# Mutations in a minibinder against an SMI1/KNR4 family protein

A phenylalanine on a surface loop was the landmark of this site, on an SMI1/KNR4 family protein from Micromonosporaceae. The loop continued through serine, valine, serine and tyrosine, with a short helix and several charged residues nearby. Every structure here was modelled, and every verdict on binding is a prediction drawn from those models, not a measurement.

Target sequence: MMDLPAGVLSRRALSFVRAHGQRKPSNRAQRFAEQWIKQGLDRALVQQAIDYERRWGDLYLPPSVLYNGGPKYLGPDLLVGRWSDGGYIEAGPARFSVSYDFLLGPDGAFGIGDIEFIPLYASVEGWIESLALENEVRSVANEIRKLRGPEVSSLDFSAMLPFPGIPGLSESWLMDDGQIVFVSRGISLISGHLDDVVAIVYSGIPDREASLGLWSS

Starting binder, 67 residues: MKRYIILLRNRKTGDDNWFFLPVGDPEHSYRFEGNTLIVYDLKRGRLQRHPFSFNEYELIRLERKDD

This is the structural model for those sequences.
Amino acid sequence: MMDLPAGVLSRRALSFVRAHGQRKPSNRAQRFAEQWIKQGLDRALVQQAIDYERRWGDLYLPPSVLYNGGPKYLGPDLLVGRWSDGGYIEAGPARFSVSYDFLLGPDGAFGIGDIEFIPLYASVEGWIESLALENEVRSVANEIRKLRGPEVSSLDFSAMLPFPGIPGLSESWLMDDGQIVFVSRGISLISGHLDDVVAIVYSGIPDREASLGLWSS
Amino acid sequence: MKRYIILLRNRKTGDDNWFFLPVGDPEHSYRFEGNTLIVYDLKRGRLQRHPFSFNEYELIRLERKDD
């Protein structure tokens, strides 16, 4: 039976993790803590990595539709003290190290790191919630459209509301009558090109009241 | 920092694969081999080879971005 932190995920995300997740704790951060401290890493940063591993370590989830699939699994293989605003810990290993790293920032934001850190969601739970929401809306949407760059400008955001419970930063989950719209800006912020903004429109979703589980979680 | 920006799009799914490779780093690099783009990645002391066949992937962008 998979152990999960109590009370931190929505019912949707908890169901998603139990149905599609796999977890085999390795205690890697705990085993390497003395080595990291000996290498000069801050004790508070090492403790943060241990705490993160305890909560979410070695959790394998289905790949994200973006970010080269997202991390292979959650958990720190490496601590990263790259930027002057504090230490960063690895959120999970990238499927390709030749891209960007997946990191937790000093304030707990989940994001990607290259030349700089780009926060995607306010927390790792936000990342998990995004995977769960995408999984659910993919299963109920009548049509899925991917829009890129200037095509994203064709969307009318004036009537859309933030989807509750997913604290996106560069990433926005929006809802409208019968639609979920996901706007992703993280790659655009790394590449420096506005044309790299992506949106995914999930439409033909059953009436909001009939789909209350999607909107109320 | 000088980087290659590479975008490979899966022809079947439309999913995008992004790579940001430092210029002049043979351990994190790319090359063409026939009808395939190969991305090299040093991981845990081993150089790994990730082939992207143009039968399966469309090369959307290969750009050198200087400072």

The binder's second strand lay across the site, with its Phe19 against the target's Phe96 and Val98, and its Phe20 against the target's Tyr100 and the helix residues Ile187, Ile190 and Ser191. All mutations were in the binder. Each design was built on the best design so far and compared with it.

## Asparagine in place of His50

His50, on the binder's fifth strand, packed against the target's Phe96. Asparagine in its place was expected to help, and this became the best design so far. Asn50 still touched Phe96, while binder Thr13 gained a backbone hydrogen bond to target Lys146. The smaller side chain may have let the binder settle better, but the local contacts did not explain the gain.

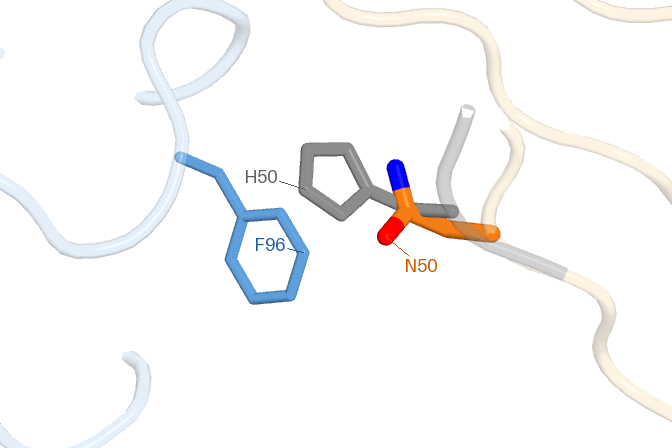
Asparagine in place of His50 beside target Phe96, with the old side chain gray, the new one orange and the target's residues blue. The close-ups each come from a single predicted structure, whose polar contacts are dashed; some don't hold up in repeat predictions, and the text doesn't count them.

## Arginine in place of Lys65

Lys65, on the sixth strand, hydrogen-bonded to the backbone of the target's Ile190 and Ser191. Arginine was expected to make little difference and was not kept. It retained only the bond to Ile190. Either basic side chain could apparently serve the backbone carbonyls at this end of the helix.

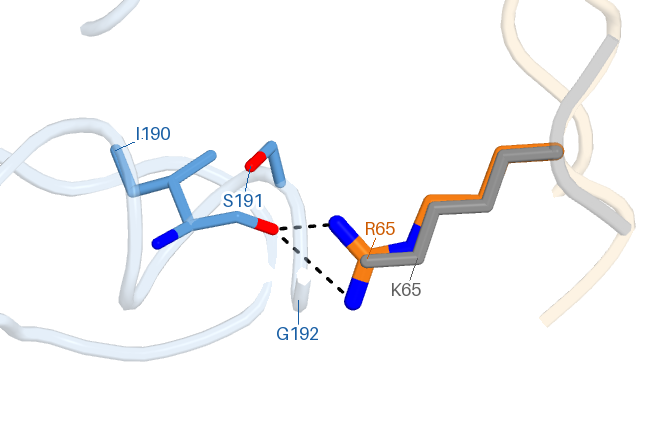
Arginine in place of Lys65, with target Ile190, Ser191 and Gly192.

## Aspartate in place of Gly14, phenylalanine in place of Asp41

Gly14, on the second strand, made a backbone hydrogen bond to the target's Arg148. Asp41, on the fourth, hydrogen-bonded to target Ser97 and packed along Phe96 to Val98. Together the mutations were expected to help, and both were carried forward.

Asp14 formed salt bridges and backbone hydrogen bonds with target Lys146 and Arg148, although binder Asp15 lost its bridge to Lys146. Phe41 lay across target Ser97, Val98 and Ser99. An acid suited the basic pair and a ring could cover the valine, but this design did not separate their contributions.

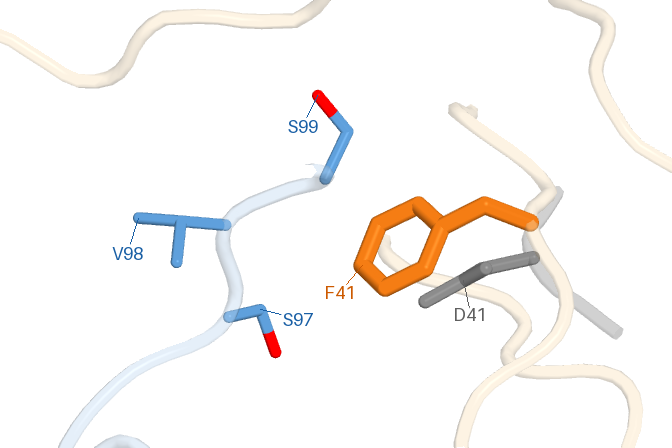
Phenylalanine in place of Asp41 beside target Ser97, Val98 and Ser99, with the old binder laid onto the new pose.

## Glutamine in place of Arg9, phenylalanine in place of Glu63

Arg9, on the first strand, rested against the target's Arg148 despite their like charges. Glu63, on the sixth, packed against and hydrogen-bonded to target His193. This pair of mutations was expected to hurt badly and was dropped. Gln9 only grazed Arg148, Phe63 lost His193, and binder Asp14 lost its salt bridge to Arg148. Either mutation could have been responsible.

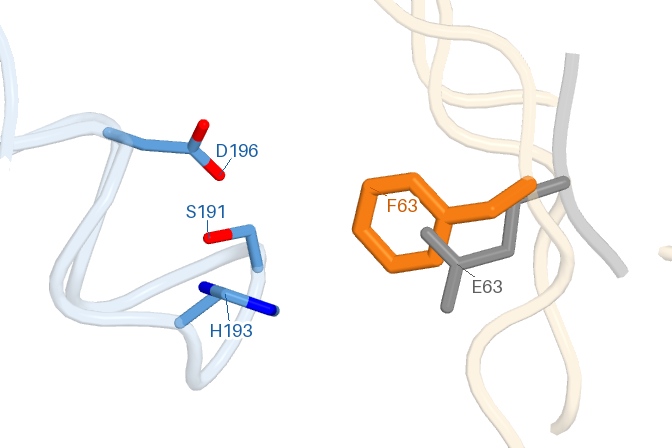
Phenylalanine in place of Glu63, with target Ser191, His193 and Asp196.

## Asparagine in place of Phe41

The binder's Phe41 covered target Ser97, Val98 and Ser99. With asparagine there, predicted binding was about the same, so phenylalanine stayed. Asn41 traded the packing for a hydrogen bond to Ser97. The ring was evidently dispensable, which suggested that the earlier gain came from Asp14 or from removing the charge at position 41.

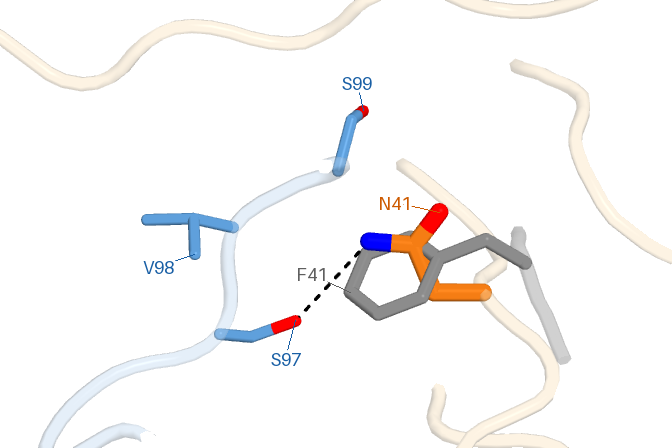
Asparagine in place of Phe41, with target Ser97, Val98 and Ser99.

## Methionine in place of Arg61

Arg61, on the sixth strand, formed a salt bridge with the target's Asp196. Methionine was expected to hurt and was set aside. It merely brushed target His193 and Asp196, and nothing else shifted, so the lost charge pair was the likely cause.

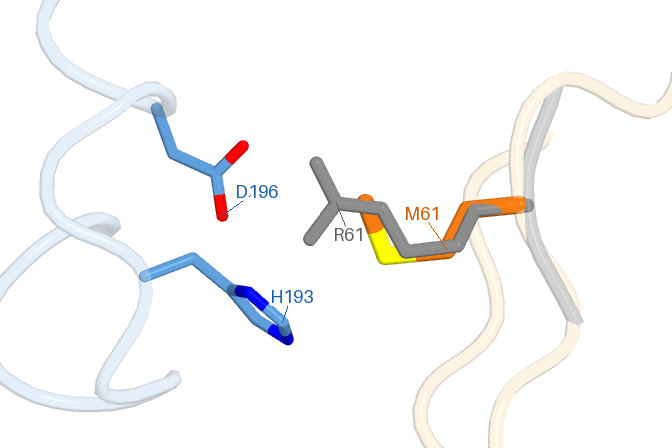
Methionine in place of Arg61, with target His193 and Asp196.

## Aspartate in place of Arg3, tyrosine in place of Phe20

Arg3, on the first strand, bridged to the target's Asp114 and packed on Ile115. Phe20 sat against target Asp114, Ile190 and Ser191, with a backbone hydrogen bond to Ser99. The combination was expected to hurt severely, and neither mutation was kept.

Asp3 made no lasting contact. Tyr20 kept the backbone bond but moved to target Ile115, while binder Trp18 left target Asp196 for the ring's former partners. Charge repulsion from Asp114 and a poorly accommodated hydroxyl were both plausible causes.

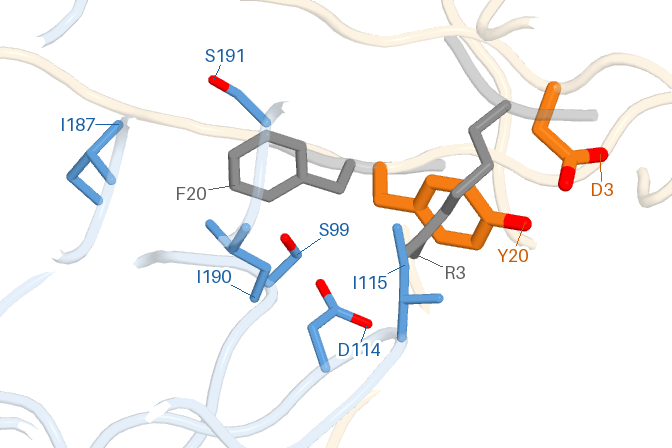
Tyrosine in place of Phe20 and aspartate in place of Arg3, with target Ser99, Asp114, Ile115, Ile187, Ile190 and Ser191.

## Phenylalanine in place of Arg9

This mutation altered only the arginine that lay against target Arg148. It was expected to hurt and was discarded. Phe9 scarcely reached Arg148, and binder Asp14 lost its backbone bonds to target Lys146 and Arg148. Aromatic rings often pair well with arginine, but that pairing did not form here.

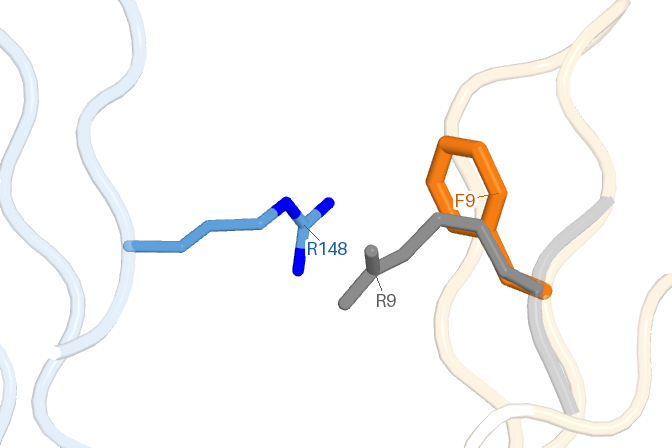
Phenylalanine in place of Arg9, beside target Arg148.

## Lysine in place of Arg9

Lysine preserved the positive charge that Arg9 held against target Arg148. The change was expected to hurt, so arginine remained. Lys9 stayed near Arg148 without packing on it, and binder Asp14 lost hold of target Lys146. Flat guanidinium groups can stack despite their charge, and losing such a stack would fit all three replacements at this position.

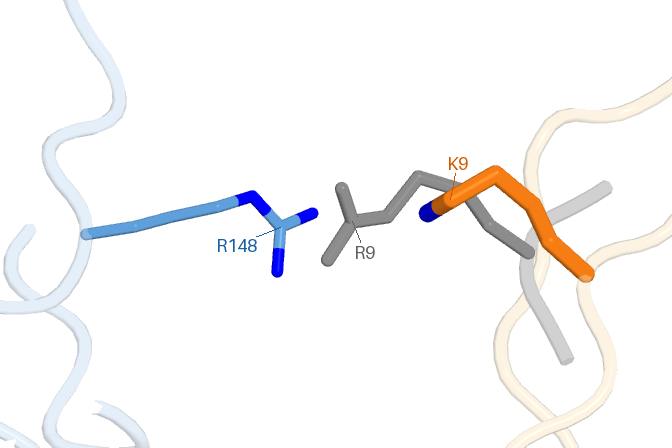
Lysine in place of Arg9, beside target Arg148.

## Alanine in place of Ile5, isoleucine in place of Arg61

Ile5, on the first strand, packed against the target's Ser191, and Arg61 paired with target Asp196. These mutations were expected to hurt greatly and were rejected. Ala5 lost contact, and Ile61 hardly touched Asp196. The penalty exceeded that of methionine at position 61, perhaps because packing on the helix was lost along with the salt bridge.

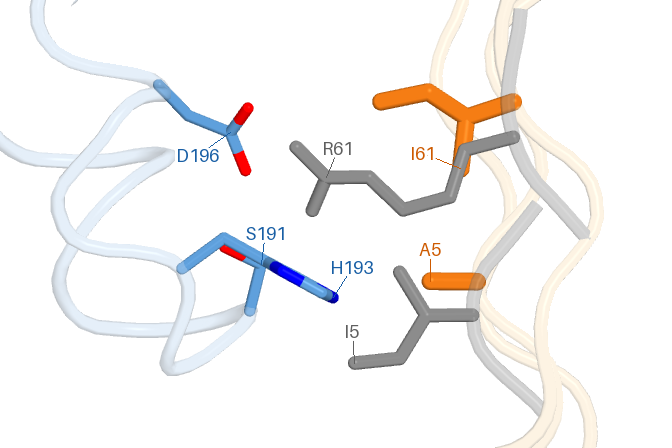
Isoleucine in place of Arg61 and alanine in place of Ile5, with target Ser191, His193 and Asp196.

## Asparagine in place of Phe19

Phe19, on the second strand, lay over the target's Ser97, Val98 and Ser99. Asparagine was expected to help, making this the best design so far. Asn19 packed on Ser99 and hydrogen-bonded to its backbone, and the neighbouring binder Phe20 gained contact with target Ile187. A small amide probably suited the loop's exposed backbone and left Phe20 room to seat against the helix.

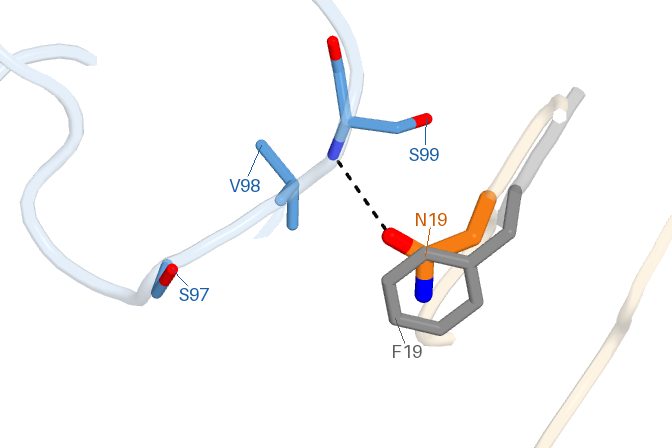
Asparagine in place of Phe19, with target Ser97, Val98 and Ser99.

## Isoleucine in place of Arg44 and of Tyr57

Arg44, in a binder loop, formed salt bridges with the target's Asp77 and Glu90. Tyr57, on the sixth strand, just grazed target Phe96. The two isoleucines were expected to hurt substantially and were not retained. Neither held a target contact, and binder Phe52 came away from Phe96. The lost bridges were an obvious suspect, though Tyr57 may also have supported Phe52.

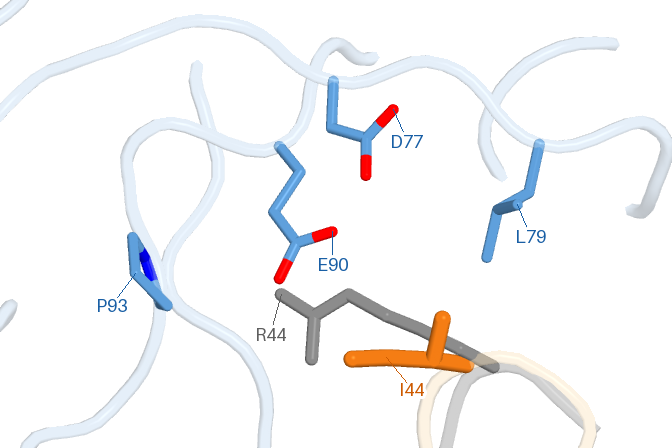
Isoleucine in place of Arg44, with target Asp77, Leu79, Glu90 and Pro93.

## Tyrosine in place of Asn17, phenylalanine in place of Asn19

On the second strand, Asn17 touched the target's Asn68 and Phe96, and Asn19 bonded to the backbone of target Ser99. Introducing both rings was expected to hurt, so the asparagines stayed. Tyr17 kept the same partners, but Phe19 touched only Val98, and binder Phe20 lost its contacts with target Ser99 and Tyr100. This agreed with the earlier preference for Asn19, leaving the effect of Tyr17 unresolved.

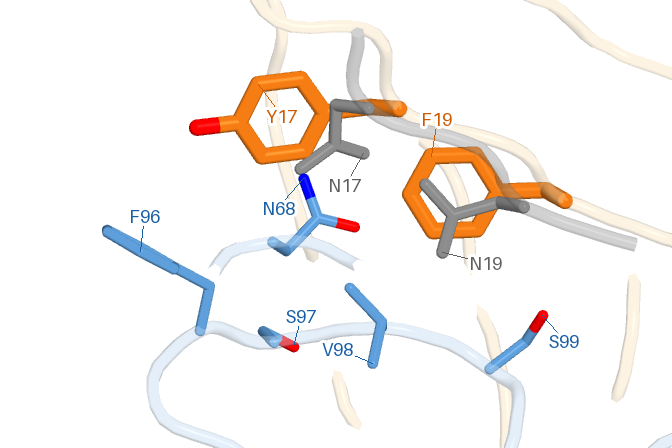
Tyrosine in place of Asn17 and phenylalanine in place of Asn19, with target Asn68, Phe96, Ser97, Val98 and Ser99.

## Proline in place of Trp18, asparagine in place of Asp67

Trp18, on the second strand, packed against the target's Ile187 and Asp196, whereas the binder's terminal Asp67 had no stable contact. The design was expected to hurt binding and went no further. Pro18 touched target Tyr100 and Ile187, Asn67 stayed free, and binder Asn19 lost Ser99. Proline lacks a backbone NH and probably distorted the strand, although it was not tested alone.

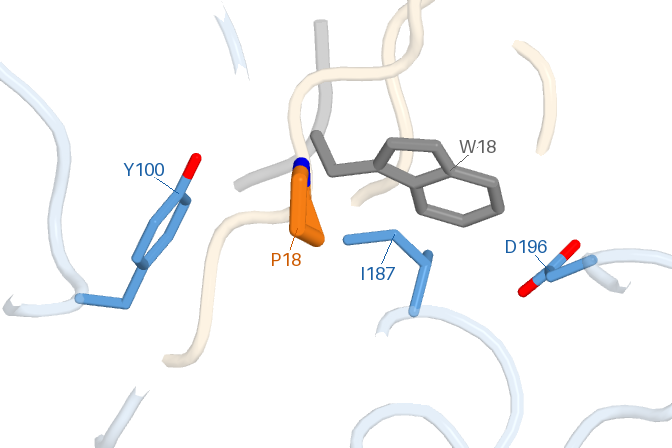
Proline in place of Trp18, with target Tyr100, Ile187 and Asp196.

## Leucine in place of Phe52

Phe52, on the fifth strand, packed against the target's Phe96. Leucine was expected to hurt and was not adopted. It made no persistent contact, and binder Phe20 slipped off target Ser191. Hydrophobicity alone seemed insufficient without the ring's reach and flat face.

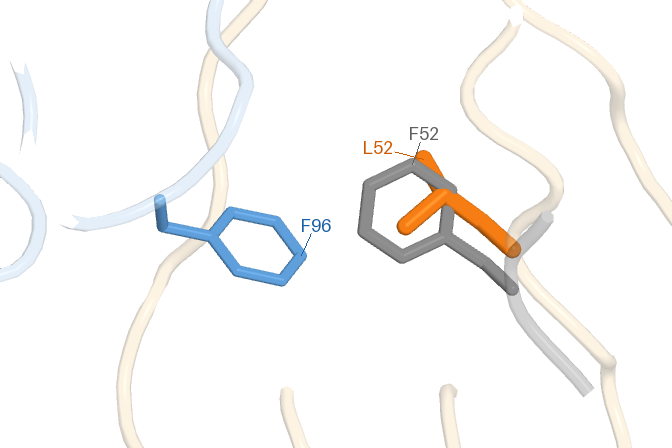
Leucine in place of Phe52, beside target Phe96.

## Glutamate in place of Asp14, tyrosine in place of Phe20

Asp14 held the backbone of target Lys146 and Arg148 and bridged to the latter's side chain. Phe20 nestled among target Tyr100, Asp114, Ile187, Ile190 and Ser191. Both mutations were discarded, as together they were expected to hurt considerably.

Glu14 kept only the backbone bond to Arg148, and Tyr20 lost its packing on Tyr100, Ile187 and Ser191. Both positions may have been too closely fitted for a larger side chain, but their effects could not be separated.

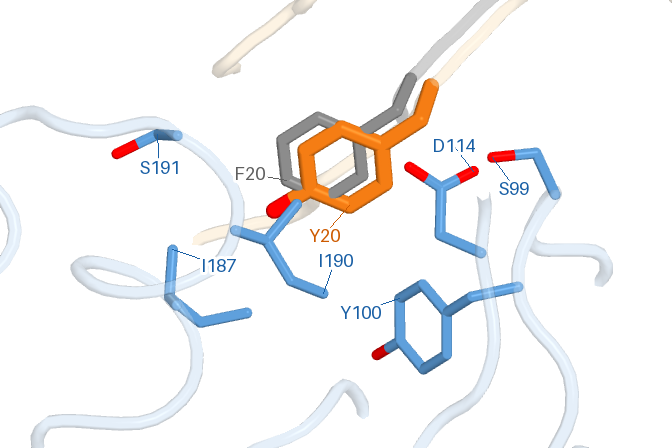
Tyrosine in place of Phe20, with target Ser99, Tyr100, Asp114, Ile187, Ile190 and Ser191.

## Valine in place of Arg3, glutamate in place of Arg44

Arg3 engaged the target's Asp114, Ile115 and Ile190 backbone, while Arg44 paired with target Asp77 and Glu90. Replacing both was expected to hurt heavily, and the arginines were retained. Val3 touched only Ile115, Glu44 faced two like charges, and binder Phe52 lost target Phe96. The result probably reflected lost charge pairing in two regions, compounded by repulsion.

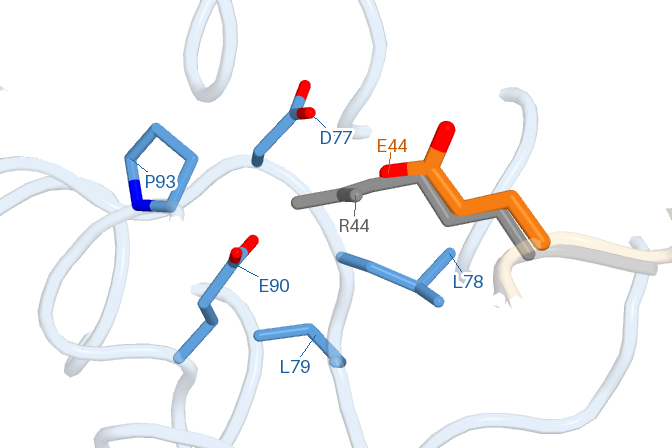
Glutamate in place of Arg44, with target Asp77, Leu78, Leu79, Glu90 and Pro93.

## The final design

The best design overall carried aspartate in place of Gly14, asparagine in place of Phe19, phenylalanine in place of Asp41 and asparagine in place of His50. It was predicted to bind far better than the starting design, with a confidently modelled interface.

Final sequence: MKRYIILLRNRKTDDDNWNFLPVGDPEHSYRFEGNTLIVYFLKRGRLQRNPFSFNEYELIRLERKDD

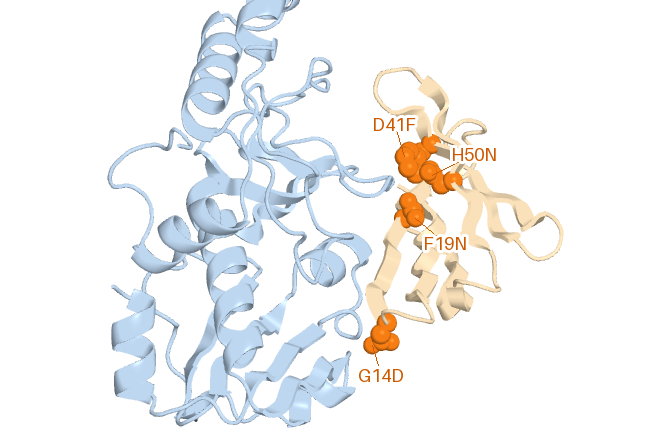
The whole final complex, with the target pale blue, the binder pale orange and the side chains that differ from the start as orange spheres.

## What this target wanted from a binder

The predictions favored a strand crossing the site with large rings toward the target's helix and a small amide toward its loop. Binder Trp18 and Phe20 supplied the rings, supported by Ile5, and Asn19 bonded to the backbone of target Ser99. Near target Phe96, the binder did better with phenylalanine than leucine at position 52, and with asparagine than histidine at 50. Position 41 accepted phenylalanine or asparagine, and position 65 lysine or arginine.

Around this centre, the models favored matched charges: binder Arg3 with target Asp114, Arg44 with Asp77 and Glu90, Arg61 with Asp196, and Asp14 with Lys146 and Arg148. Binder Lys43 also reached target Asp101, though it was never varied. The exception was binder Arg9, which outperformed both lysine and phenylalanine beside target Arg148.

The clearest changes to avoid, on these predictions, were replacing Arg9, removing the charge at 61, shrinking Phe52 and putting a ring back at 19. Tyrosine at 20, proline at 18, glutamate at 14 and the loss of Arg3, Ile5, Arg44 or Glu63 also appeared only in poorer designs, but always alongside another mutation, so their individual costs remained uncertain.